The target was a transcription regulator AsnC/Lrp ligand binding domain-containing protein from Nitrososphaerota.

Target sequence: MIPIGFMFIECVEGSQDELLQRIKEIPGVAYAYKLDKTYNLVVKIESDSVEKFTLAIAQIRKSGNLLNTDTMVGFKS

Starting minibinder sequence: MSFLERFRRIRDRLLSSGPDDGGPRLEMTLEPAGDRYVFRLLVSADGRRLRDEFEAELASAPAAFRFRLR

Here is the predicted structure of the unmutated complex.
């Protein structure tokens, strides 16, 4: 099974573009987009192991300027 | 927080931003399928459409990594 996550991020106003670029460099991030909603970004995370998946989420959360995250986690066979 | 409660929270926060305002469009659906949910996400931006989906268990999952093995 492949762990898959979609992290919805609310960030400090004005930091969206810088944060987006930093997050896109993190291993395990499949894509990221700015949103013009209460959440400012959506990030897809996909890894070939739970360990790598957990690491990617932790690296995103360490990025600074994050105010809130809500993550949907699932799998693909 | 259960998987369904988290889906509802995210959906509600997205809806509270008001109707479509011309920015990136995001649609989320969650459909039961047996003992699981199928989560589907559509992101439309810059004239492109990205469609993705994954399966999740009906039982609650903690923050990232508990799968129900039944």

All structures and changes in binding were computed predictions, and none was checked by experiment.

Round 1 made Phe67Leu in the binder's second helix, where phenylalanine had no lasting target contact. When this edit was introduced, predicted affinity rose. Leu67 also stayed off the target, although binder Pro24 gained packing against target Lys34, and binder Leu50 against target Tyr31. Any benefit was presumably indirect. The variant became the parent, the best design so far and the basis for further edits.

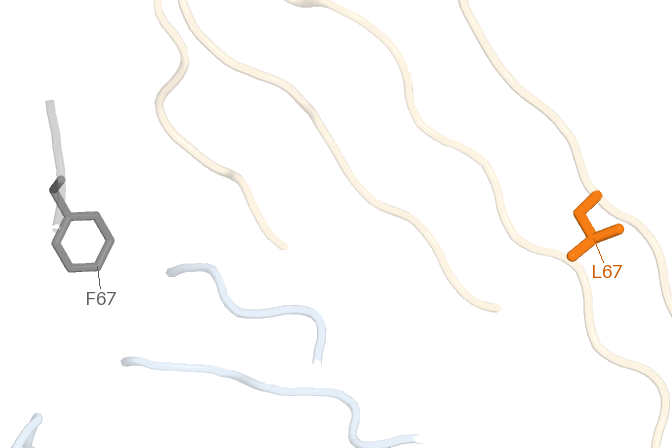
Phe67Leu, with the old binder laid onto the new pose, the old side chain gray and the new orange; target residues, otherwise blue, were too distant to draw. The close-ups each come from a single predicted structure, whose polar contacts are dashed; the text goes by what most predictions agree on, which may be fewer bonds.

Round 2 made Arg13His+Leu14Ser in the first helix. Arg13 had formed a salt bridge with target Glu10 and hydrogen bonds with target Thr38 and Tyr39, while Leu14 lay against target Lys37 and Tyr39. The variant was predicted to bind far less avidly than the parent and was discarded. No reliable bound arrangement emerged. Loss of the charge pair, of leucine's nonpolar surface, or of both may have been responsible.

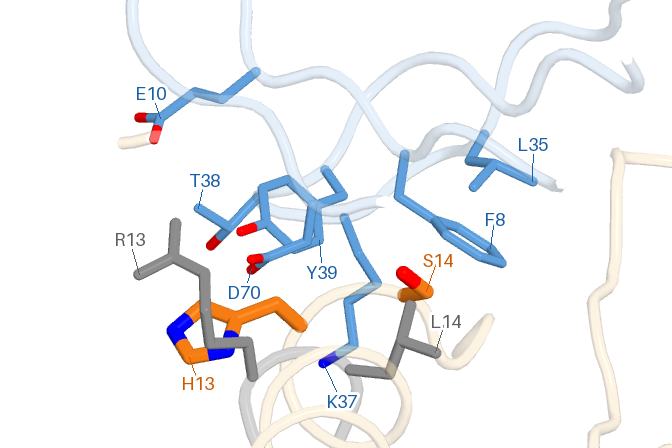
Arg13His+Leu14Ser, with target Glu10, Lys37, Thr38 and Tyr39.

Round 3 made Ile10Phe+Ser16Thr in the same helix. Ile10 had nestled among target Phe8, Tyr39, Asp70 and Met72, and Ser16 had hydrogen-bonded to target Thr38. The variant was computationally annotated as strongly affinity-lowering and was dropped. It could not be placed on the target with confidence. A rigid ring may have overfilled the space around position 10, though the threonine edit could also have contributed.

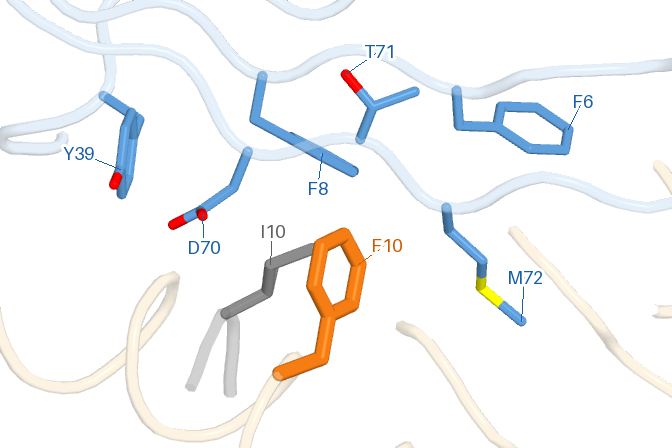
Ile10Phe, with target Phe8, Tyr39, Asp70 and Met72.

Round 4 made Leu26Lys+Glu57Lys. Leu26, in the first strand, had touched target Leu35, whereas Glu57, in the third, had no consistent partner on the target. According to the model, the pair likely diminished binding, so the parent stood. The variant's position in the complex was uncertain. Putting a charge into a nonpolar contact was a plausible cost, but the two lysines were not tested separately.

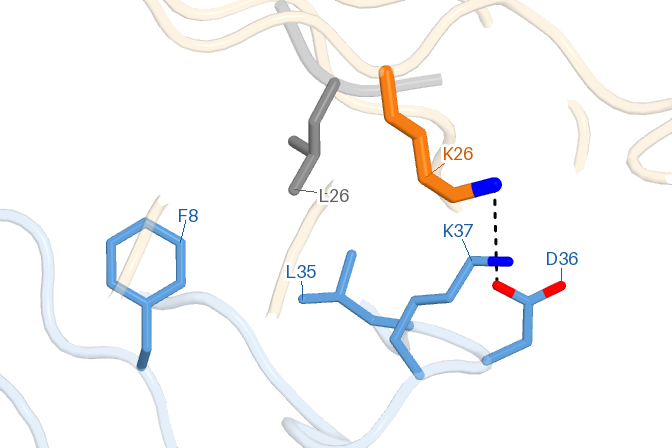
Leu26Lys, with target Phe8, Leu35, Asp36 and Lys37.

Round 5 made Ser17Ile+Phe54Ile. Ser17, in the loop after the first helix, had touched target Lys37 and hydrogen-bonded to target Thr38. Phe54, in the third strand, had spanned target Ile4, Phe6, Met72, Val73 and Gly74. The predicted effect on binding was a large impairment, and neither edit was kept. No convincing complex was obtained. Isoleucine offers neither serine's hydroxyl nor phenylalanine's broad face, and either loss could have mattered.

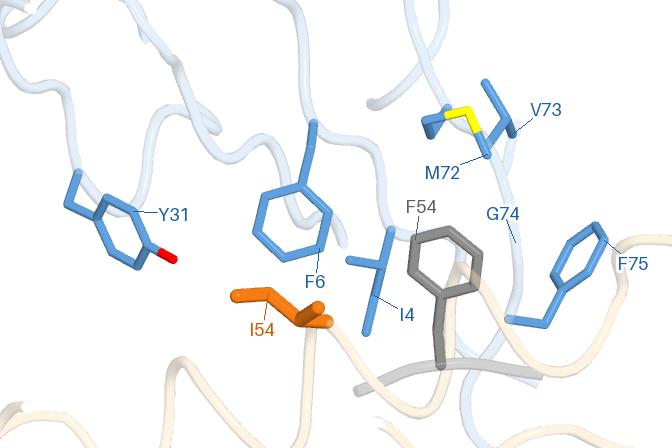
Phe54Ile laid onto the earlier design's pose, with target Ile4, Phe6, Met72, Val73 and Gly74.

Round 6 made Arg13Leu+Glu55Lys. Arg13 had engaged target Glu10, Thr38 and Tyr39. Glu55, in the third strand, had shared a backbone hydrogen bond with target Phe75 and also bonded to target Ser77. The binder with these edits was predicted to underperform the parent by a wide margin and was set aside. Its binding mode remained unresolved, leaving no contacts to distinguish the loss of arginine's polar interactions from the charge reversal at position 55.

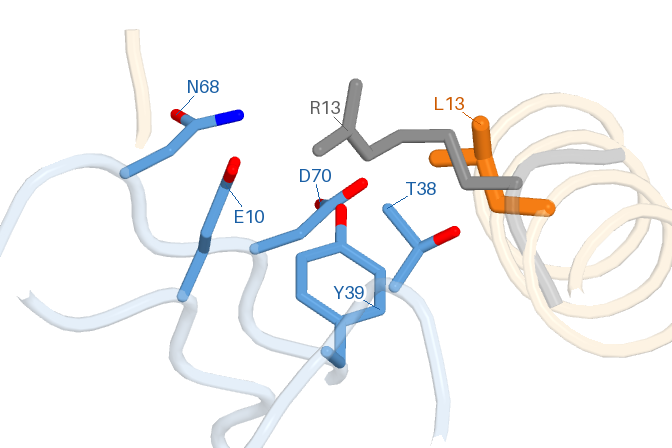
Arg13Leu, with target Glu10, Thr38 and Tyr39.

Round 7 made Phe7Val+Leu41Ser. Phe7, in the first helix, had rested on target Met72, and Leu41, in the second strand, on target Phe6. When both edits were introduced, predicted affinity fell sharply, and the parent was retained. The model found no dependable placement for the variant. Shrinking both hydrophobic side chains probably left the target's nonpolar strands poorly covered, and may also have loosened the binder's own core.

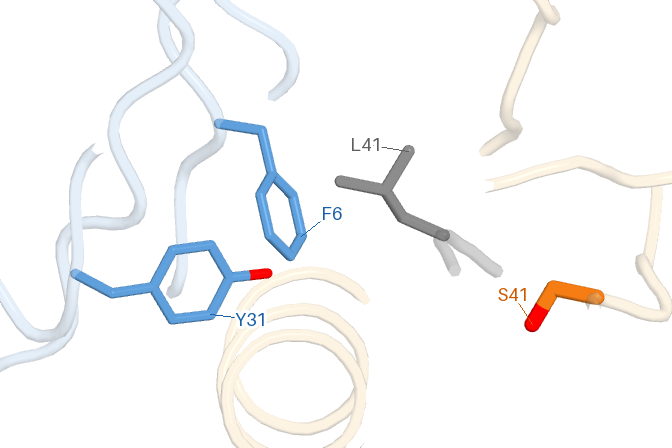
Leu41Ser laid onto the earlier design's pose, with target Phe6 and Tyr31.

Round 8 made Pro19Ser in the loop after the first helix, where proline had made no persistent target contact. The variant was expected to bind about as well as the parent and was not adopted. Serine likewise found no partner, suggesting that this position lay outside the interface and did not need proline's rigidity.

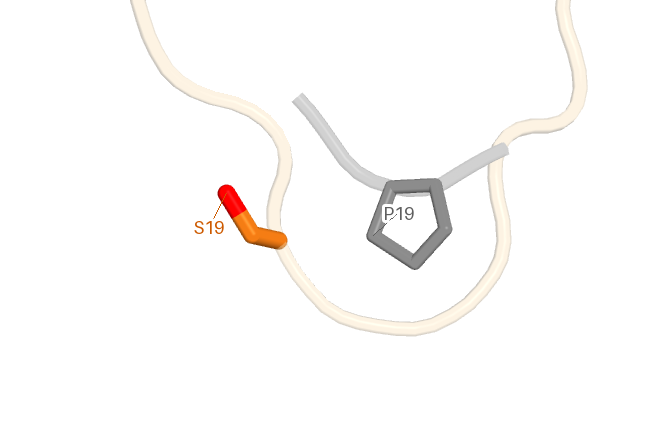
Pro19Ser, with no target residue near enough to draw.

Round 9 made Ser17Lys+Leu41Ile. Loop residue Ser17 had contacted target Lys37 and hydrogen-bonded to target Thr38, and Leu41 had met target Phe6. The variant was computationally annotated as affinity-enhancing and became the parent. Ile41 still met target Phe6, while Lys17 held no stable contact in this structure. Binder Leu14 gained packing on target Phe8, but binder Arg6, Arg13 and Pro24 lost contacts to target Thr71, the Thr38 backbone bond and Leu35, respectively. Beta-branched isoleucine may have suited the strand, although the contacts did not clearly explain the gain and neither edit was isolated.

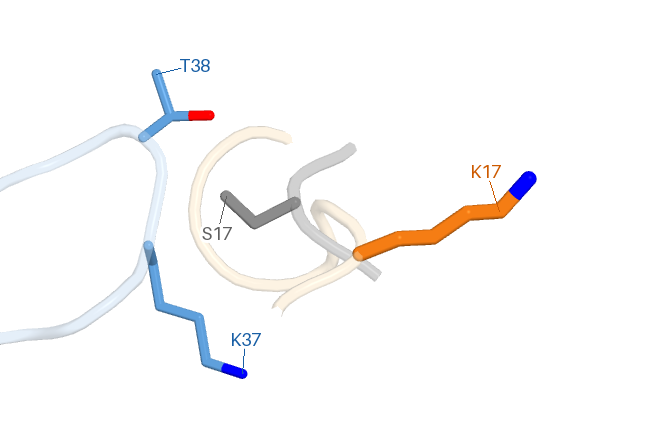
Ser17Lys, with target Lys37 and Thr38.

Round 10 made Phe3Val+Ile41Leu, the latter restoring the original residue. Phe3, early in the first helix, had leaned on target Met72, and Ile41 on target Phe6. By the model's account, the pair likely diminished binding, and it was rejected. Val3 only grazed target Met72, while Leu41 kept its contact. Binder Phe39 and Leu69 gained packing on target Phe6 and Val73, respectively. Valine's shorter reach could have explained the decline, as could the reversion at position 41.

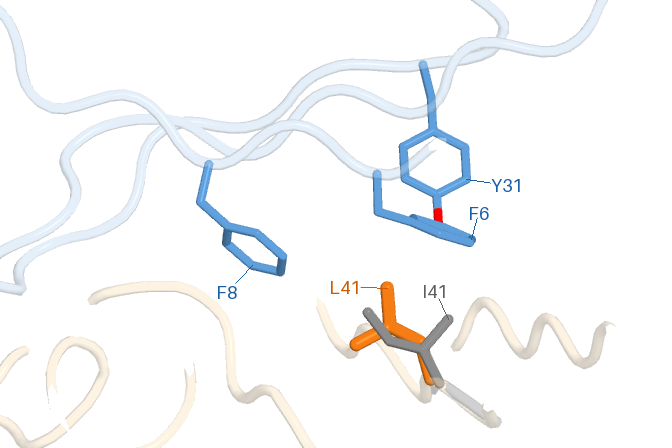
Ile41Leu, with target Phe6, Phe8 and Tyr31.

Round 11 made Arg70Gln at the binder's C-terminus, where arginine had no regular target contact. The predicted effect on binding was a probable wash, and the parent was unchanged. Gln70 merely brushed target Arg61, so this terminal side chain probably contributed little in either form.

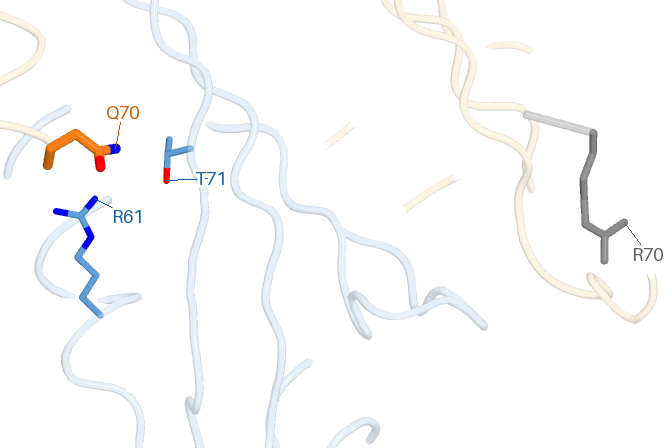
Arg70Gln, with the old binder laid onto the new pose, beside target Arg61 and Thr71.

Round 12 made Arg13Asp+Glu55Ile. Arg13 had paired with target Glu10, lain against target Thr38 and Tyr39, and hydrogen-bonded to the latter. Glu55 had bonded backbone to backbone with target Phe75. The edited binder was predicted to match the parent and was not carried forward.

Asp13 lost the salt bridge but hydrogen-bonded to the backbone of target Thr38 and Tyr39 and to the Thr38 side chain. Ile55 preserved the bond to target Phe75, which used no side-chain atoms. Among other shifts, binder Leu14 exchanged packing on target Lys37 for a backbone hydrogen bond. The salt bridge thus appeared replaceable, perhaps because new bonds to the target loop compensated.

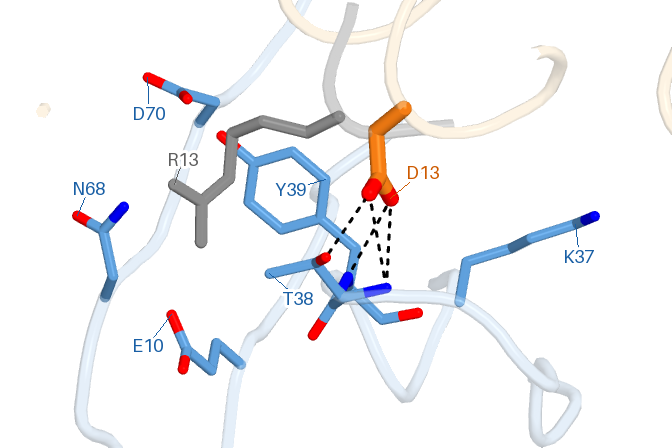
Arg13Asp, with target Glu10, Lys37, Thr38 and Tyr39.

Round 13 made Phe3Lys+Phe39Gln. The two rings, from the first helix and second strand, had converged on target Met72. With these edits in the binder, predicted affinity dropped steeply, and both were abandoned. No trustworthy bound structure resulted. Methionine packs well against aromatic rings, so the polar replacements probably disrupted a hydrophobic cluster, although their separate effects were unknown.

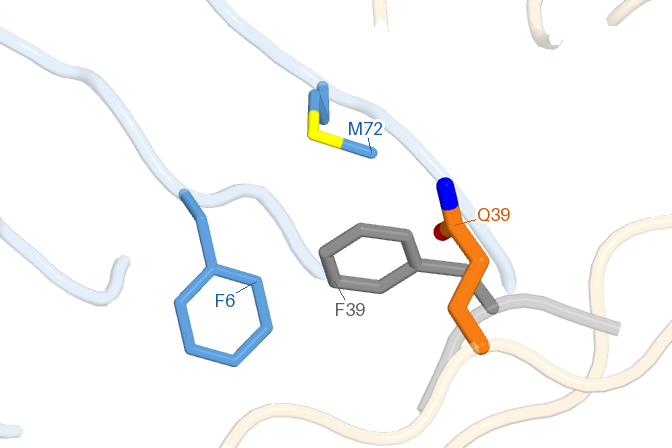
Phe39Gln, with target Phe6 and Met72.

Round 14 made Arg13Ala+Phe54Ile. Arg13 had contacted target Glu10, Thr38 and Tyr39, and Phe54 had covered target Ile4, Phe6, Met72, Val73 and Gly74. The variant was predicted to bind less avidly than the parent and was discarded. Ala13 still touched target Thr38 and Tyr39 but made no polar bonds, and Ile54 no longer reached target Met72 or Val73. Both variants containing Phe54Ile had now lost ground, consistent with a need for the larger ring, but each carried a second edit that could have accounted for this.

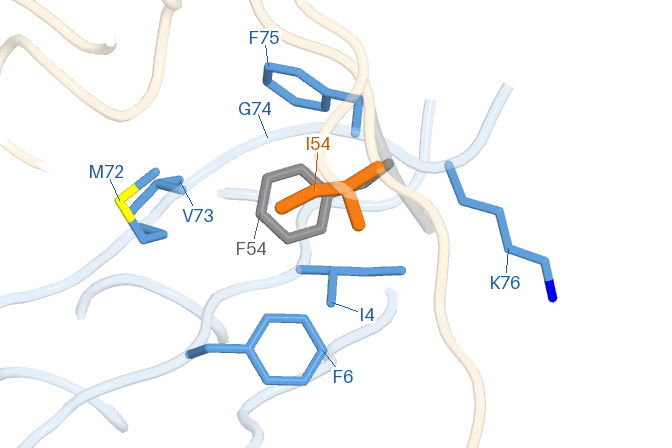
Phe54Ile, with target Ile4, Phe6, Met72, Val73 and Gly74.

Round 15 made Ile10Val+Asp52Ser. Ile10 had sat among target Phe8, Tyr39, Asp70 and Met72. Asp52, in the third strand, had touched target Phe6, hydrogen-bonded to target Tyr31 and formed a salt bridge with target Lys44. The prediction classed the variant as affinity-enhancing, and it became the parent.

Val10 kept the hydrophobic partners but no longer touched target Asp70. Ser52 stayed against target Phe6 and hydrogen-bonded to target Lys44. Other contacts shifted, with binder Leu69 reaching target Val73 and binder Phe54 leaving target Met72. Smaller side chains may have eased the fit, and a neutral hydroxyl may have been cheaper to bury beside a ring than a carboxylate. Neither edit could be credited alone.

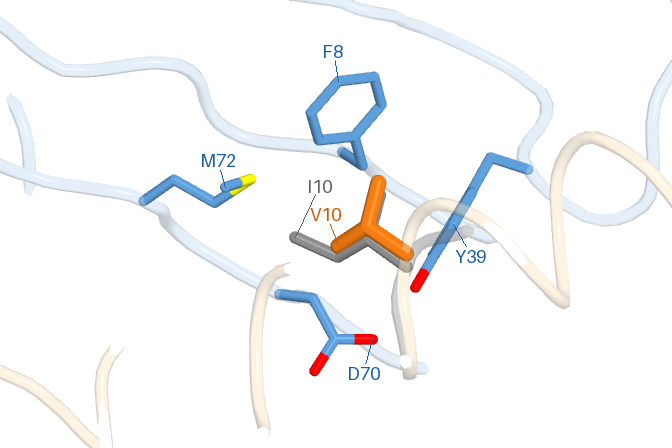
Ile10Val, with target Phe8, Tyr39, Asp70 and Met72.

Round 16 made Phe65Leu+Arg66Ala in the second helix. Phe65 had lain against target Pro3, Val50 and Val73, while Arg66 had no sustained target contact. The model indicated that the pair likely had no effect on binding, so the parent stayed. Leu65 touched target Phe53 and Val73, Ala66 remained free of the target, and binder Arg6 lost its packing on target Thr71. This patch seemed able to accommodate either hydrophobic shape at position 65.

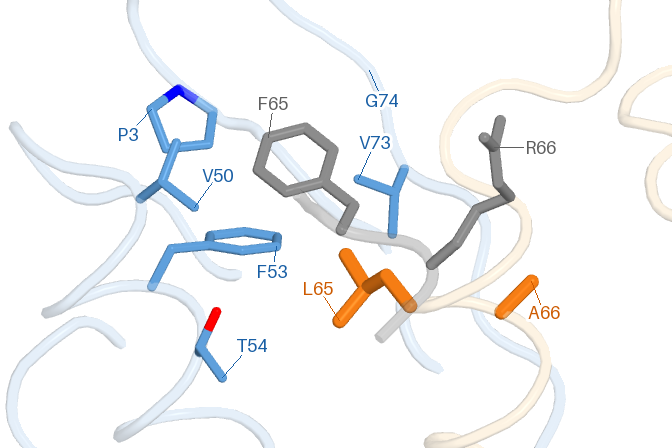
Phe65Leu+Arg66Ala, with target Pro3, Val50, Phe53 and Val73.

Round 17 made Gly23Ala+Arg66Ala. Neither Gly23, in the loop before the first strand, nor Arg66 had consistently touched the target. The binder with this pair was predicted to underperform the parent and was not kept. Ala23 met target Asp36, Ala66 made no lasting contact, and binder Arg6 again lost packing on target Thr71. Because Arg66Ala had been tolerated alongside Phe65Leu, Gly23Ala was the likelier cause, perhaps because the loop needed glycine's backbone freedom.

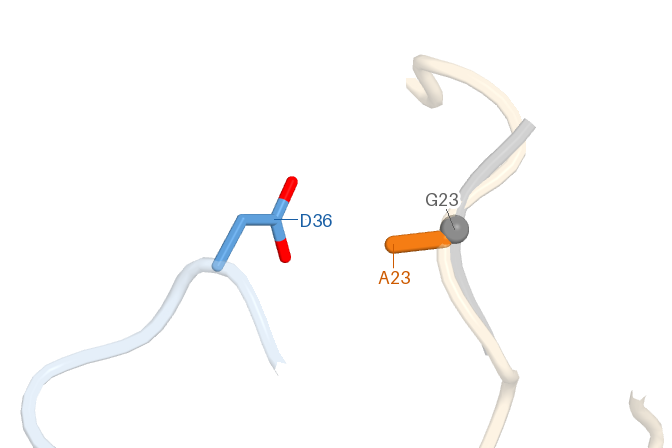
Gly23Ala, with target Asp36.

The best design overall came from round 15 and carried Ile10Val+Ser17Lys+Leu41Ile+Asp52Ser+Phe67Leu. It was predicted to bind far better than the starting design, and its interface was modelled with confidence. In that final model, binder Lys17 did lie against target Lys37 and Thr38.

Final sequence: MSFLERFRRVRDRLLSKGPDDGGPRLEMTLEPAGDRYVFRILVSADGRRLRSEFEAELASAPAAFRLRLR

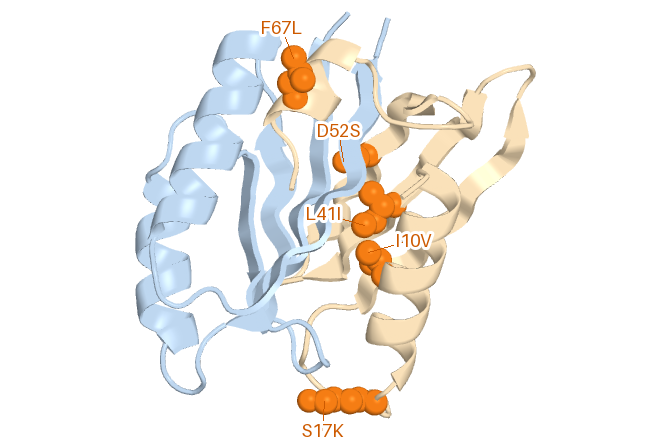
The final complex, with the target pale blue, the binder pale orange and side chains differing from the start as orange spheres.

Taken together, the predictions favored hydrophobic coverage of the target's strands. Binder Phe3, Phe7 and Phe39 gathered around target Met72, and binder Val10 and Leu14 covered target Phe8 and Tyr39, with binder Leu26 also reaching Phe8. Binder Ile41 and the broad ring of Phe54 met target Phe6. Compact valine at binder position 10 was favored together with neutral serine at 52, and isoleucine at 41 together with lysine at 17. Position 65 accepted phenylalanine or leucine, and leucine was preferred at 67, away from the interface.

Polar contacts bordered this surface. Binder Arg6 and Arg9 paired with target Asp70, binder Ser16 bonded to target Thr38, and the backbone of binder residue 55 bonded to target Phe75. At binder position 13, the predictions accepted arginine or aspartate, both of which hydrogen-bonded to the target's Thr38–Tyr39 loop. They disfavored variants that put polar residues at binder positions 3, 14, 26, 39 or 41, shrank the rings at 3, 7 or 54, enlarged residue 10, or replaced Gly23 with alanine, although each of these cautions rested on paired edits.